# Reshaping a minibinder for a SgcJ/EcaC family oxidoreductase

The target is a SgcJ/EcaC family oxidoreductase from Alphaproteobacteria; the sequence used here may be one domain of a larger protein.

Target: MSAQEDIAKANAEFGAAFAAGNAEGVANCYTENGWFMVPGAPTLKGREAITAGFQGLMDSGITAAALKTDELEDLGDTAIETGEYILYAGDDIADQGRFMVNWKNIYGKWYLHRDIINSTVAAAE

The site has two parts. One is a helical stretch from Gln4 to Ala20, rich in alanine, with Glu5, Lys9 and Glu13 adding charge. The other is a strand running from Ala64 to Asp70. Together they offer a mostly small-featured, greasy surface with a few charges and an exposed strand to pair with.

The binder is a 76-residue minibinder.

Starting design: DYRKAFKKFAREELERVKEEFRREGIKVRDIRIEEKDDEIRVRIGDYLVIFFNYGKVMPVIIMHKNTEFVYAKPIQ

Computed backbone of the complex, before any changes:
């Protein structure tokens, strides 16, 4: 499916920006009005807030994200992705869990519009 | 120009992917490789592994049926 490969490439762009330490590049993968919802924190709304959120993760030692798409529902110019993530601190897994993303296609490019994650592994604190 | 580093990365990373496939019980056979300057596509049975040259960072997509796994590694 063309949306399936296109969204996989959008996720690759997200992962590449993250691995480069480019928090603004990560946030630019979201729509201008995008939301990033993480456990225990207020919703980050818009690219400026999302940039600050990813910069904070990078400053805390998170170096990369791996993303697995479990299901994609293609609804035309919007799509619903359910999947799983892993966050790395170097070679160590710092967190992992599930995500759901509402994607928007804007002029032929897919952007994360609403992104919610839920950790499935108790962190060793 | 990261094309030489990209080809080295892709070859080394493909071996890691093959080994992981073997550990998961996925047969590593019927391998077909399609190389372009900034993109290498490798078909292993029903799997498609795509390597991208983004310069200092190299994304990887592993696709199978309706699922995908995506990660990226910086080069050294």

In its modelled complex, the binder's strand 5 pairs with the target's strand: the backbones of Glu68 and Val70 hydrogen-bond with those of Thr69 and Leu67. Phe69 covers Ala66, Leu67 and Lys68. Strand 4 lies against the helices through Val57, Pro59, Ile61 and Met63, and Arg41 forms a salt bridge with Glu5.

Each design below changes the running best, and replaces it only if it ranks better. The structures are computed models, and whether a change helped or hurt binding is likewise a computed prediction that no experiment has tested.

## Tyr54Asn

This substitution swapped a loop tyrosine of the binder for asparagine. By the model, the design was far less likely to bind, so Tyr54 stayed. The tyrosine had rested against the target's Ala16; the variant could not be placed reliably, so its contacts can't be read. Asparagine is much smaller than tyrosine and probably covers less of the helix.

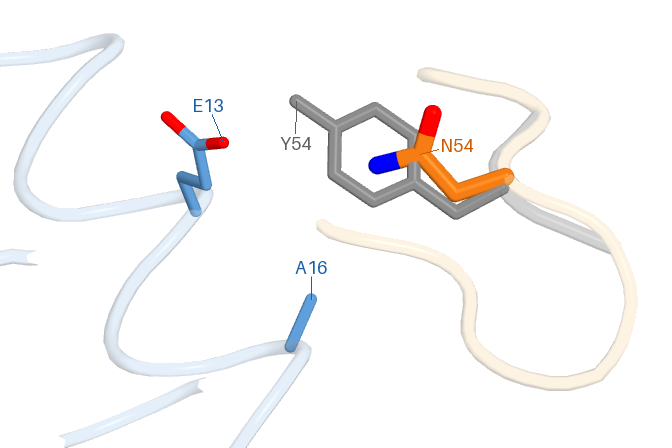
Tyr54Asn laid onto the earlier design's pose, near the target's Glu13 and Ala16, with the old side chain in gray, the new one in orange and target residues in blue. Here and below, any dashes link polar atoms that lie close in one sampled model; a bond that most other predictions lack is treated as absent in the text.

## Lys65Arg

Here a loop lysine became arginine, with the positive charge kept. Predicted affinity fell a long way, and the running best was unchanged. Residue 65 hydrogen-bonds to Gln4 through its own backbone, and that bond survived the substitution. The one recorded loss was elsewhere, where the binder's Phe69 no longer touched Leu67. That seems too little to explain so large a drop.

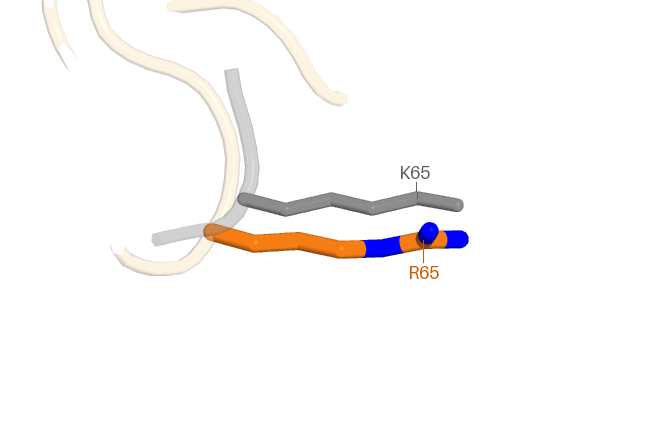
Lys65Arg, with no target residue close enough to be drawn.

## Val57Phe + Thr67Tyr + Phe69Ser

Three strand residues changed together: valine to phenylalanine, threonine to tyrosine, and phenylalanine to serine. The model ranked the design far less likely to bind, and none of the three was kept. Val57 had nestled among Ala16, Ala19 and Ala20, Thr67 had touched Asp70, and Phe69 had covered Ala66, Leu67 and Lys68. No trustworthy placement came back for the variant. Serine gives up most of phenylalanine's greasy surface, which may have hurt, but the design can't separate the three effects.

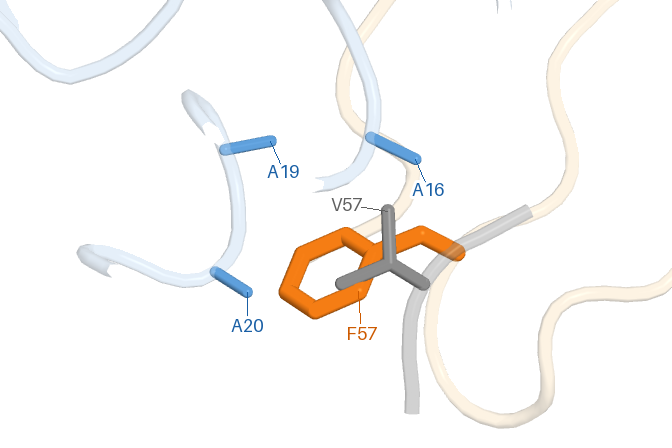
Val57Phe beside the target's Ala16, Ala19 and Ala20.

## Pro59Ala

In strand 4, proline 59 was trimmed to alanine. Predicted affinity rose, and Ala59 was carried forward. The contacts don't show why: proline had sat against Ala12, alanine only grazed it, and Thr67 lost its touch on Asp70. One possible reason lies within the binder, since proline lacks the backbone N–H that strands normally use and alanine restores it.

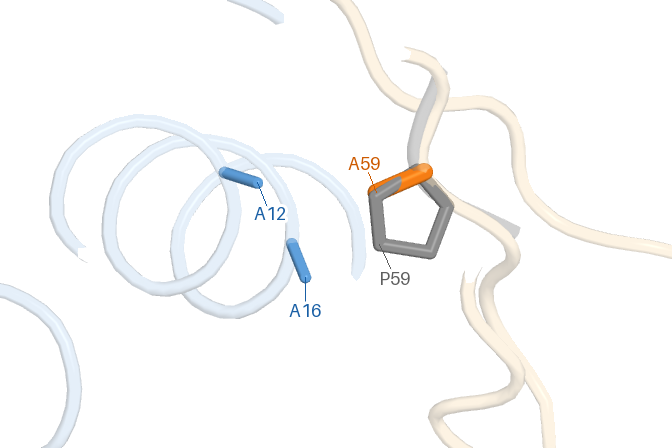
Pro59Ala near the target's Ala12 and Ala16.

## Tyr54Asn, now alongside Ala59

The same loop substitution was made again, this time on the running best with Ala59. Once more the design was far less likely to bind, by the model, and Tyr54 remained. Its contact with Ala16 was again replaced by a placement too uncertain to interpret. The repeat fits the earlier inference that asparagine is too small to do tyrosine's job here.

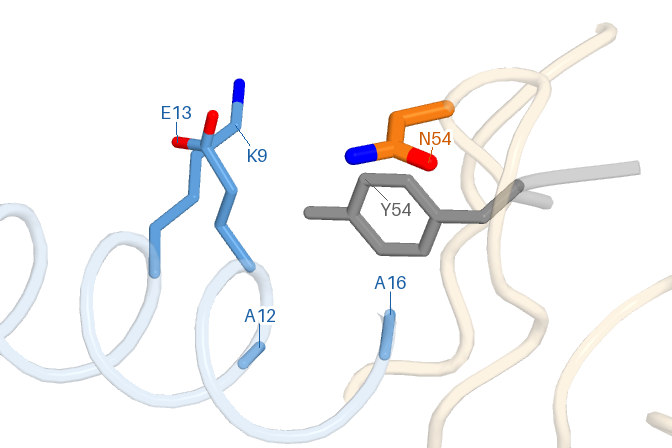
Tyr54Asn laid onto the earlier design's pose, near the target's Lys9, Ala12, Glu13 and Ala16.

## Ala72Leu

Near the end of strand 5, a small alanine became a bulkier leucine. Predicted affinity dropped sharply, and Ala72 was retained. The alanine had sat against Gly15 and Ala16, while the leucine variant had no dependable placement. Leucine is greasy enough for this surface, so its size is the likelier problem.

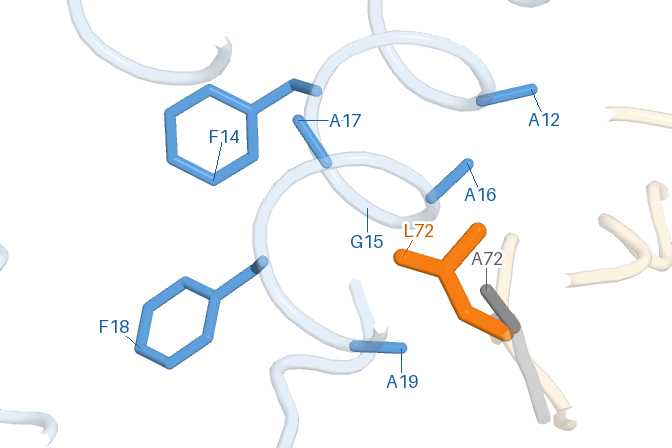
Ala72Leu laid onto the earlier design's pose, close to the target's Gly15 and Ala16.

## Tyr54Arg

Arginine now took the place of the loop tyrosine. The design was about as likely to bind as the running best, by the model, so Tyr54 was kept. Arg54 still lay against Ala16, although Ala72 lost its own contact with that residue. Arginine is long, like tyrosine, which may be why it could stand in where asparagine did not.

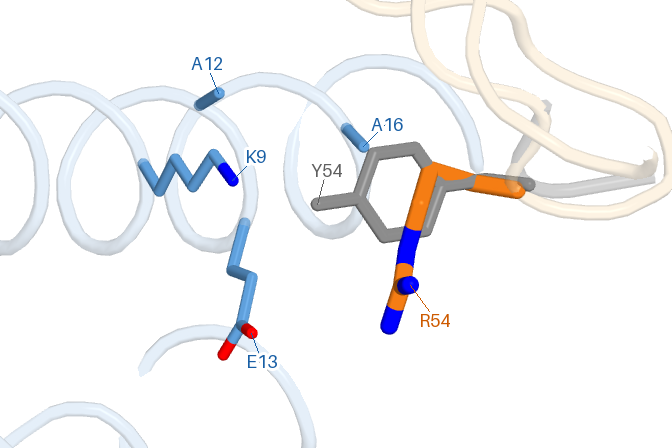
Tyr54Arg near the target's Lys9, Ala12, Glu13 and Ala16.

## Met63Gln

In strand 4, greasy methionine 63 became polar glutamine. By the model, the design was more likely to bind, and Gln63 joined Ala59 in the running best. The contacts would have suggested otherwise. Met63 had rested on Gln4 and Glu5, while Gln63 only skimmed Glu5 and Ala8. Elsewhere, Arg41 lost its salt bridge with Glu5, and Glu68 lost its side-chain contacts with Thr69. Nothing in the modelled interface accounts for the gain.

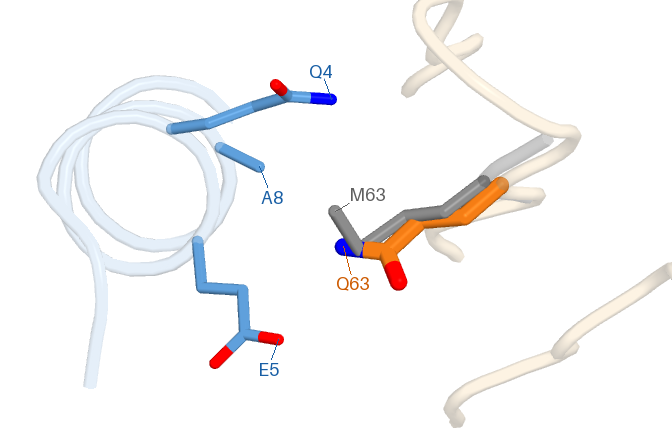
Met63Gln beside the target's Gln4, Glu5 and Ala8.

## Phe52Gln + Gln63Met + Glu68Gln

This design put glutamine at positions 52 and 68 and returned position 63 to methionine. Predicted affinity rose again, and all three substitutions were carried forward. Phe52 had lain against Lys9; Gln52 made only slight contact with Lys9 and Ala12. Met63 regained Gln4 and Glu5. Gln68 used its side chain to hydrogen-bond to Gln4's backbone and to Thr69, while its backbone pairing with Thr69 held. Salt bridges also appeared from Glu39 to Lys9 and from Arg41 to Glu5, although Arg41 sat near the like-charged Lys9. The added polar contacts may have helped, but no single substitution can be credited.

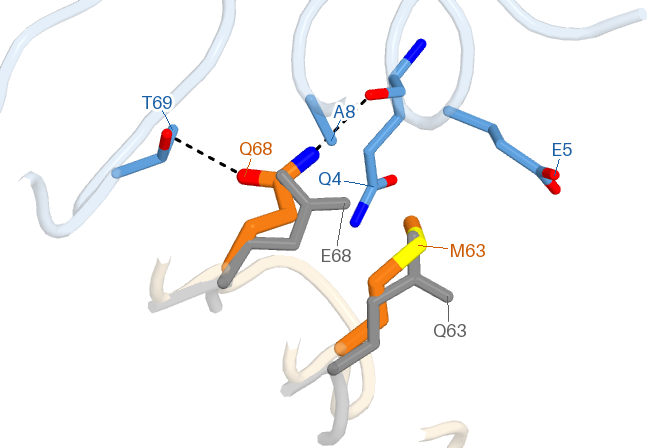
Glu68Gln and Gln63Met near the target's Gln4, Glu5, Ala8 and Thr69.

## Gln52Asp

The new glutamine in strand 3 was replaced by aspartate, which is shorter and negatively charged. The model made this design far less likely to bind, and Gln52 stayed. Gln52 had only brushed Lys9 and Ala12, and the variant's position was too uncertain to read. A negative charge near Lys9 might have been expected to help, so the contacts leave this result unexplained.

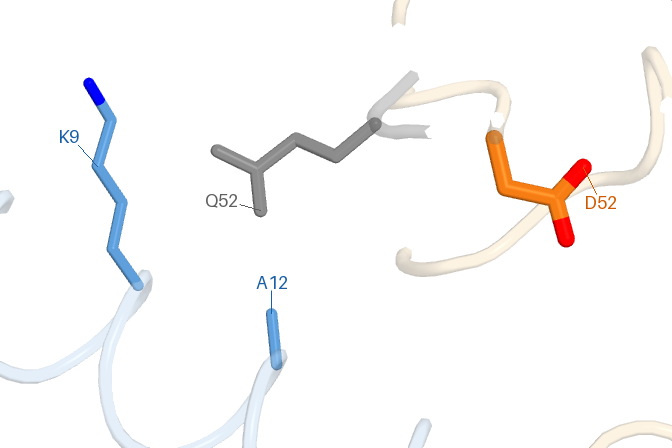
Gln52Asp laid onto the earlier design's pose, near the target's Lys9 and Ala12.

## Val57Ala + Asn66Asp + Val70Arg

Two strand valines and a loop asparagine changed at once. Predicted affinity fell steeply, and all three original residues were kept. Val57 had filled in against Ala16, Ala19 and Ala20. Asn66 had lightly touched Gln4, Thr69 and Asp70. Val70 had met Asn11 and Ala12 while its backbone paired with Leu67. The model could not settle on a placement for the variant. A large, charged arginine looks ill-suited to valine's place beside Ala12, though the other two changes may share the blame.

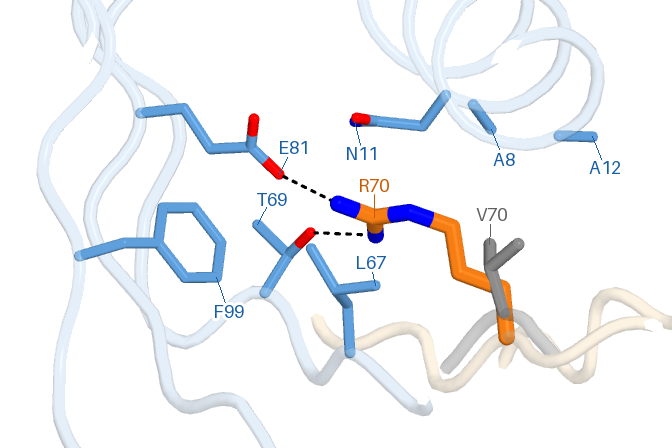
Val70Arg among target residues including Asn11, Ala12 and Leu67.

## Glu39Pro + Arg41Thr + Ile50Pro

These substitutions placed prolines in strands 2 and 3 and swapped a charged arginine for threonine. The design came out far less likely to bind, by the model, and was not carried forward. Glu39 had bridged to Lys9 and Arg41 to Glu5, while Ile50 had made a marginal contact with Glu5. No reliable arrangement emerged for the variant. Neither proline nor threonine can form those salt bridges, but prolines can also disrupt strands, and the two effects are not separated here.

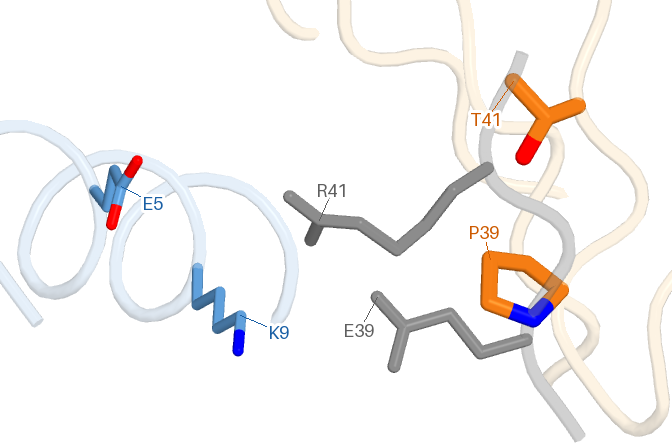
Arg41Thr and Glu39Pro near the target's Glu5 and Lys9.

## Lys65Ser

The loop lysine returned to the test, this time replaced by small, uncharged serine. Predicted affinity was essentially level, so Lys65 remained. The hydrogen bond to Gln4 was still there, as expected of a bond made by residue 65's backbone. The lysine side chain therefore seems to contribute little.

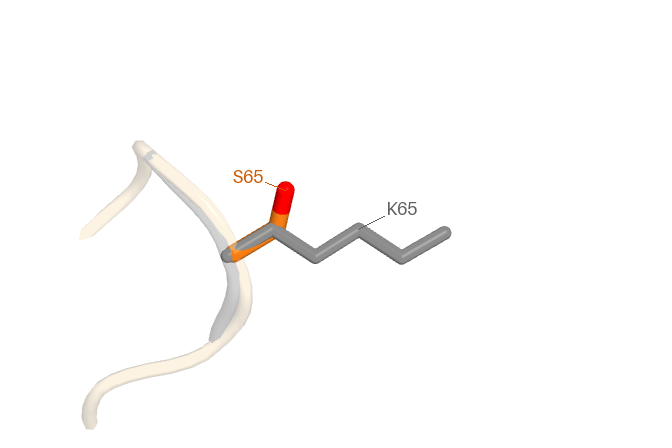
Lys65Ser, with no target residue close enough to be drawn.

## Ala72Val

Valine, between alanine and leucine in size, was placed at position 72. The design was less likely to bind, by the model, and Ala72 stayed. Val72 touched more of the helix, reaching Gly15, Ala16 and Ala19 where alanine had met only Ala16. But Val57 lost Ala19 and Ala20, and Gln68 lost its packing against Gln4. The extra bulk probably displaced neighboring contacts.

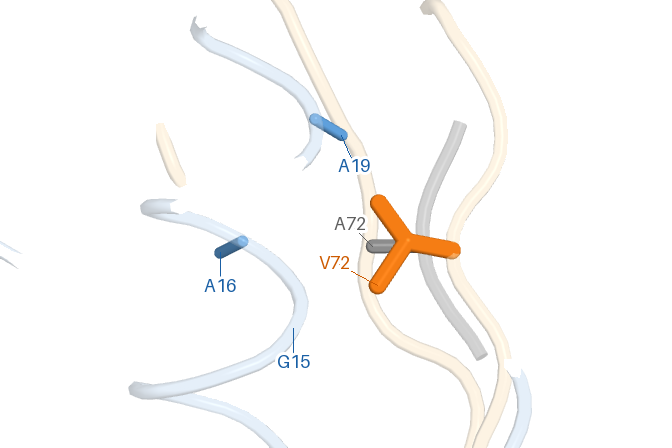
Ala72Val against the target's Gly15, Ala16 and Ala19.

## Ile61Pro

In strand 4, isoleucine 61 became proline. Predicted affinity fell heavily, and Ile61 was retained. Isoleucine had spanned Ala8, Lys9 and Ala12; proline kept only Ala12. Met63 picked up Ala8, but Gln68 lost its hydrogen bond to Gln4's backbone and Tyr71 its contact with Ala66. Proline's poor fit in a strand is a likely contributor.

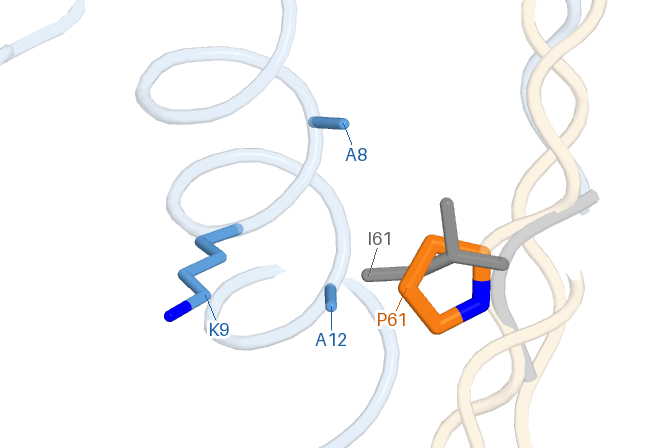
Ile61Pro near the target's Ala8, Lys9 and Ala12.

## Tyr54Glu

The loop tyrosine was next replaced by negatively charged glutamate. By the model, the design was less likely to bind, so Tyr54 held its place. Tyrosine had touched both Glu13 and Ala16, and glutamate kept only Ala16. Repulsion between two negative charges, the binder's Glu54 and the target's Glu13, may explain the loss.

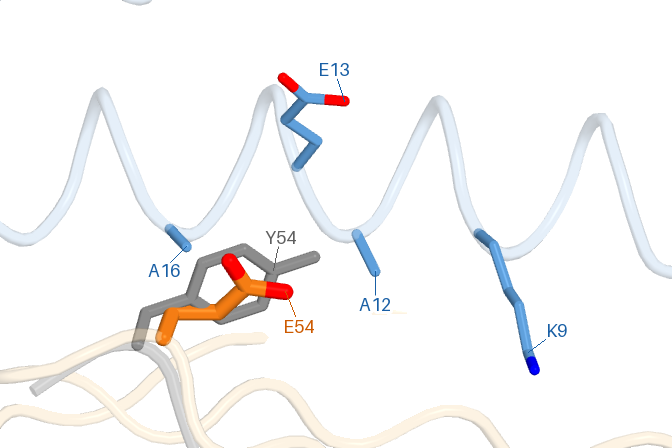
Tyr54Glu near the target's Lys9, Ala12, Glu13 and Ala16.

## Ala59Asn

Alanine 59, carried forward earlier, was changed to the larger, polar asparagine. Predicted affinity fell far below the running best, and Ala59 stayed. Asparagine still lay against Ala12 and even gained a side-chain hydrogen bond to that residue's backbone. The added bond evidently did not pay for the change; a bigger, polar group may simply suit this alanine-lined spot poorly.

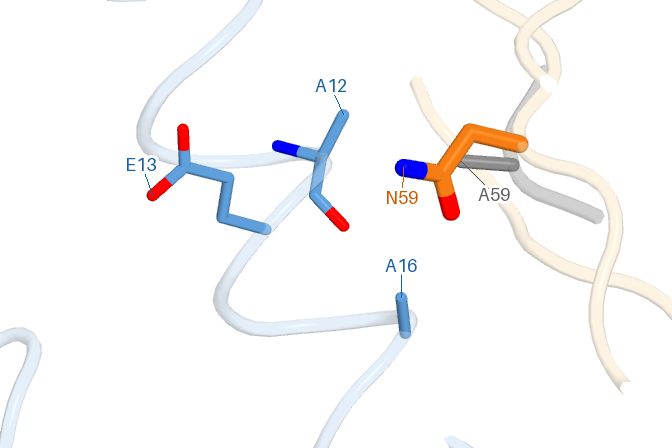
Ala59Asn near the target's Ala12, Glu13 and Ala16.

## Arg41Lys + Tyr54Val + Phe69Asp

This design combined a like-charged swap in strand 2, a smaller loop residue and an acid in place of strand 5's phenylalanine. It was far less likely to bind, by the model, and none of the changes was kept. Lys41 preserved the salt bridge with Glu5 and the closeness to Lys9. Val54 lost Glu13, and Asp69 kept Lys68 but lost Ala66 and Leu67. Gln68 also lost its side-chain contacts with Gln4. Trading a greasy ring for a charge is a plausible cause, though the design does not isolate it.

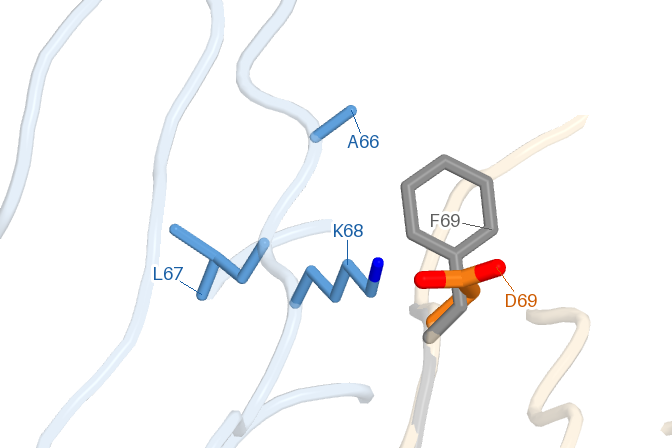
Phe69Asp beside the target's Ala66, Leu67 and Lys68.

## The best design

The overall best was the design with Phe52Gln, Pro59Ala and Glu68Gln relative to the start; position 63 ended as the original methionine. The model ranked it far more likely to bind than the starting design.

Final design: DYRKAFKKFAREELERVKEEFRREGIKVRDIRIEEKDDEIRVRIGDYLVIFQNYGKVMAVIIMHKNTQFVYAKPIQ

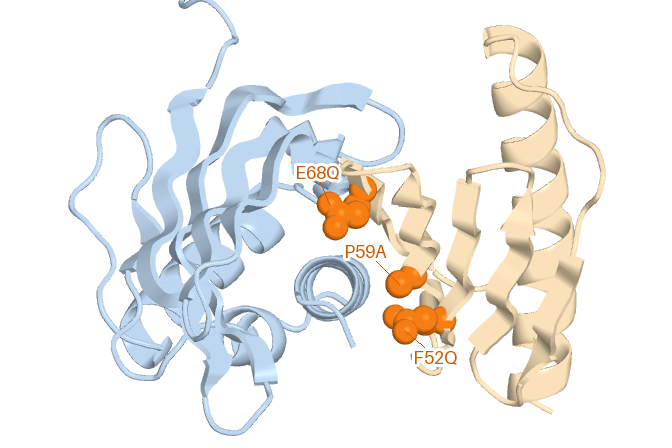
The whole final complex, with the target in pale blue, the binder in pale orange and the side chains that differ from the start as orange spheres.

## What this target wants from a binder

The predictions favor a strand that pairs with the target's Leu67 and Thr69, with small and greasy side chains facing the alanine-rich helix.

Size matters most clearly at position 72, where alanine outranked both valine and leucine. At 59, alanine beat proline and asparagine. At 61, isoleucine spans Ala8, Lys9 and Ala12, and proline is best avoided.

At 54, the predictions favor a long side chain that isn't acidic: tyrosine and arginine ranked about level, while asparagine and glutamate fell behind. Phenylalanine at 69 and valines at 57 and 70 look worth keeping, but their replacements were only tried in groups.

Around the polar rim, glutamine at 68 can hydrogen-bond to Gln4 and Thr69, and glutamine at 52 is favored over aspartate. Both glutamines arrived together with a third change, so their separate value is unknown. Glu39 and Arg41 match the charges of Lys9 and Glu5, yet one design improved while losing the Arg41 bridge, so that pairing may help without being essential.

At 65 the backbone makes the contact: serine matched lysine, but arginine, tried only on the starting design, ranked far worse for no visible reason. Position 63 remains open, since methionine and glutamine each appeared in a design that improved.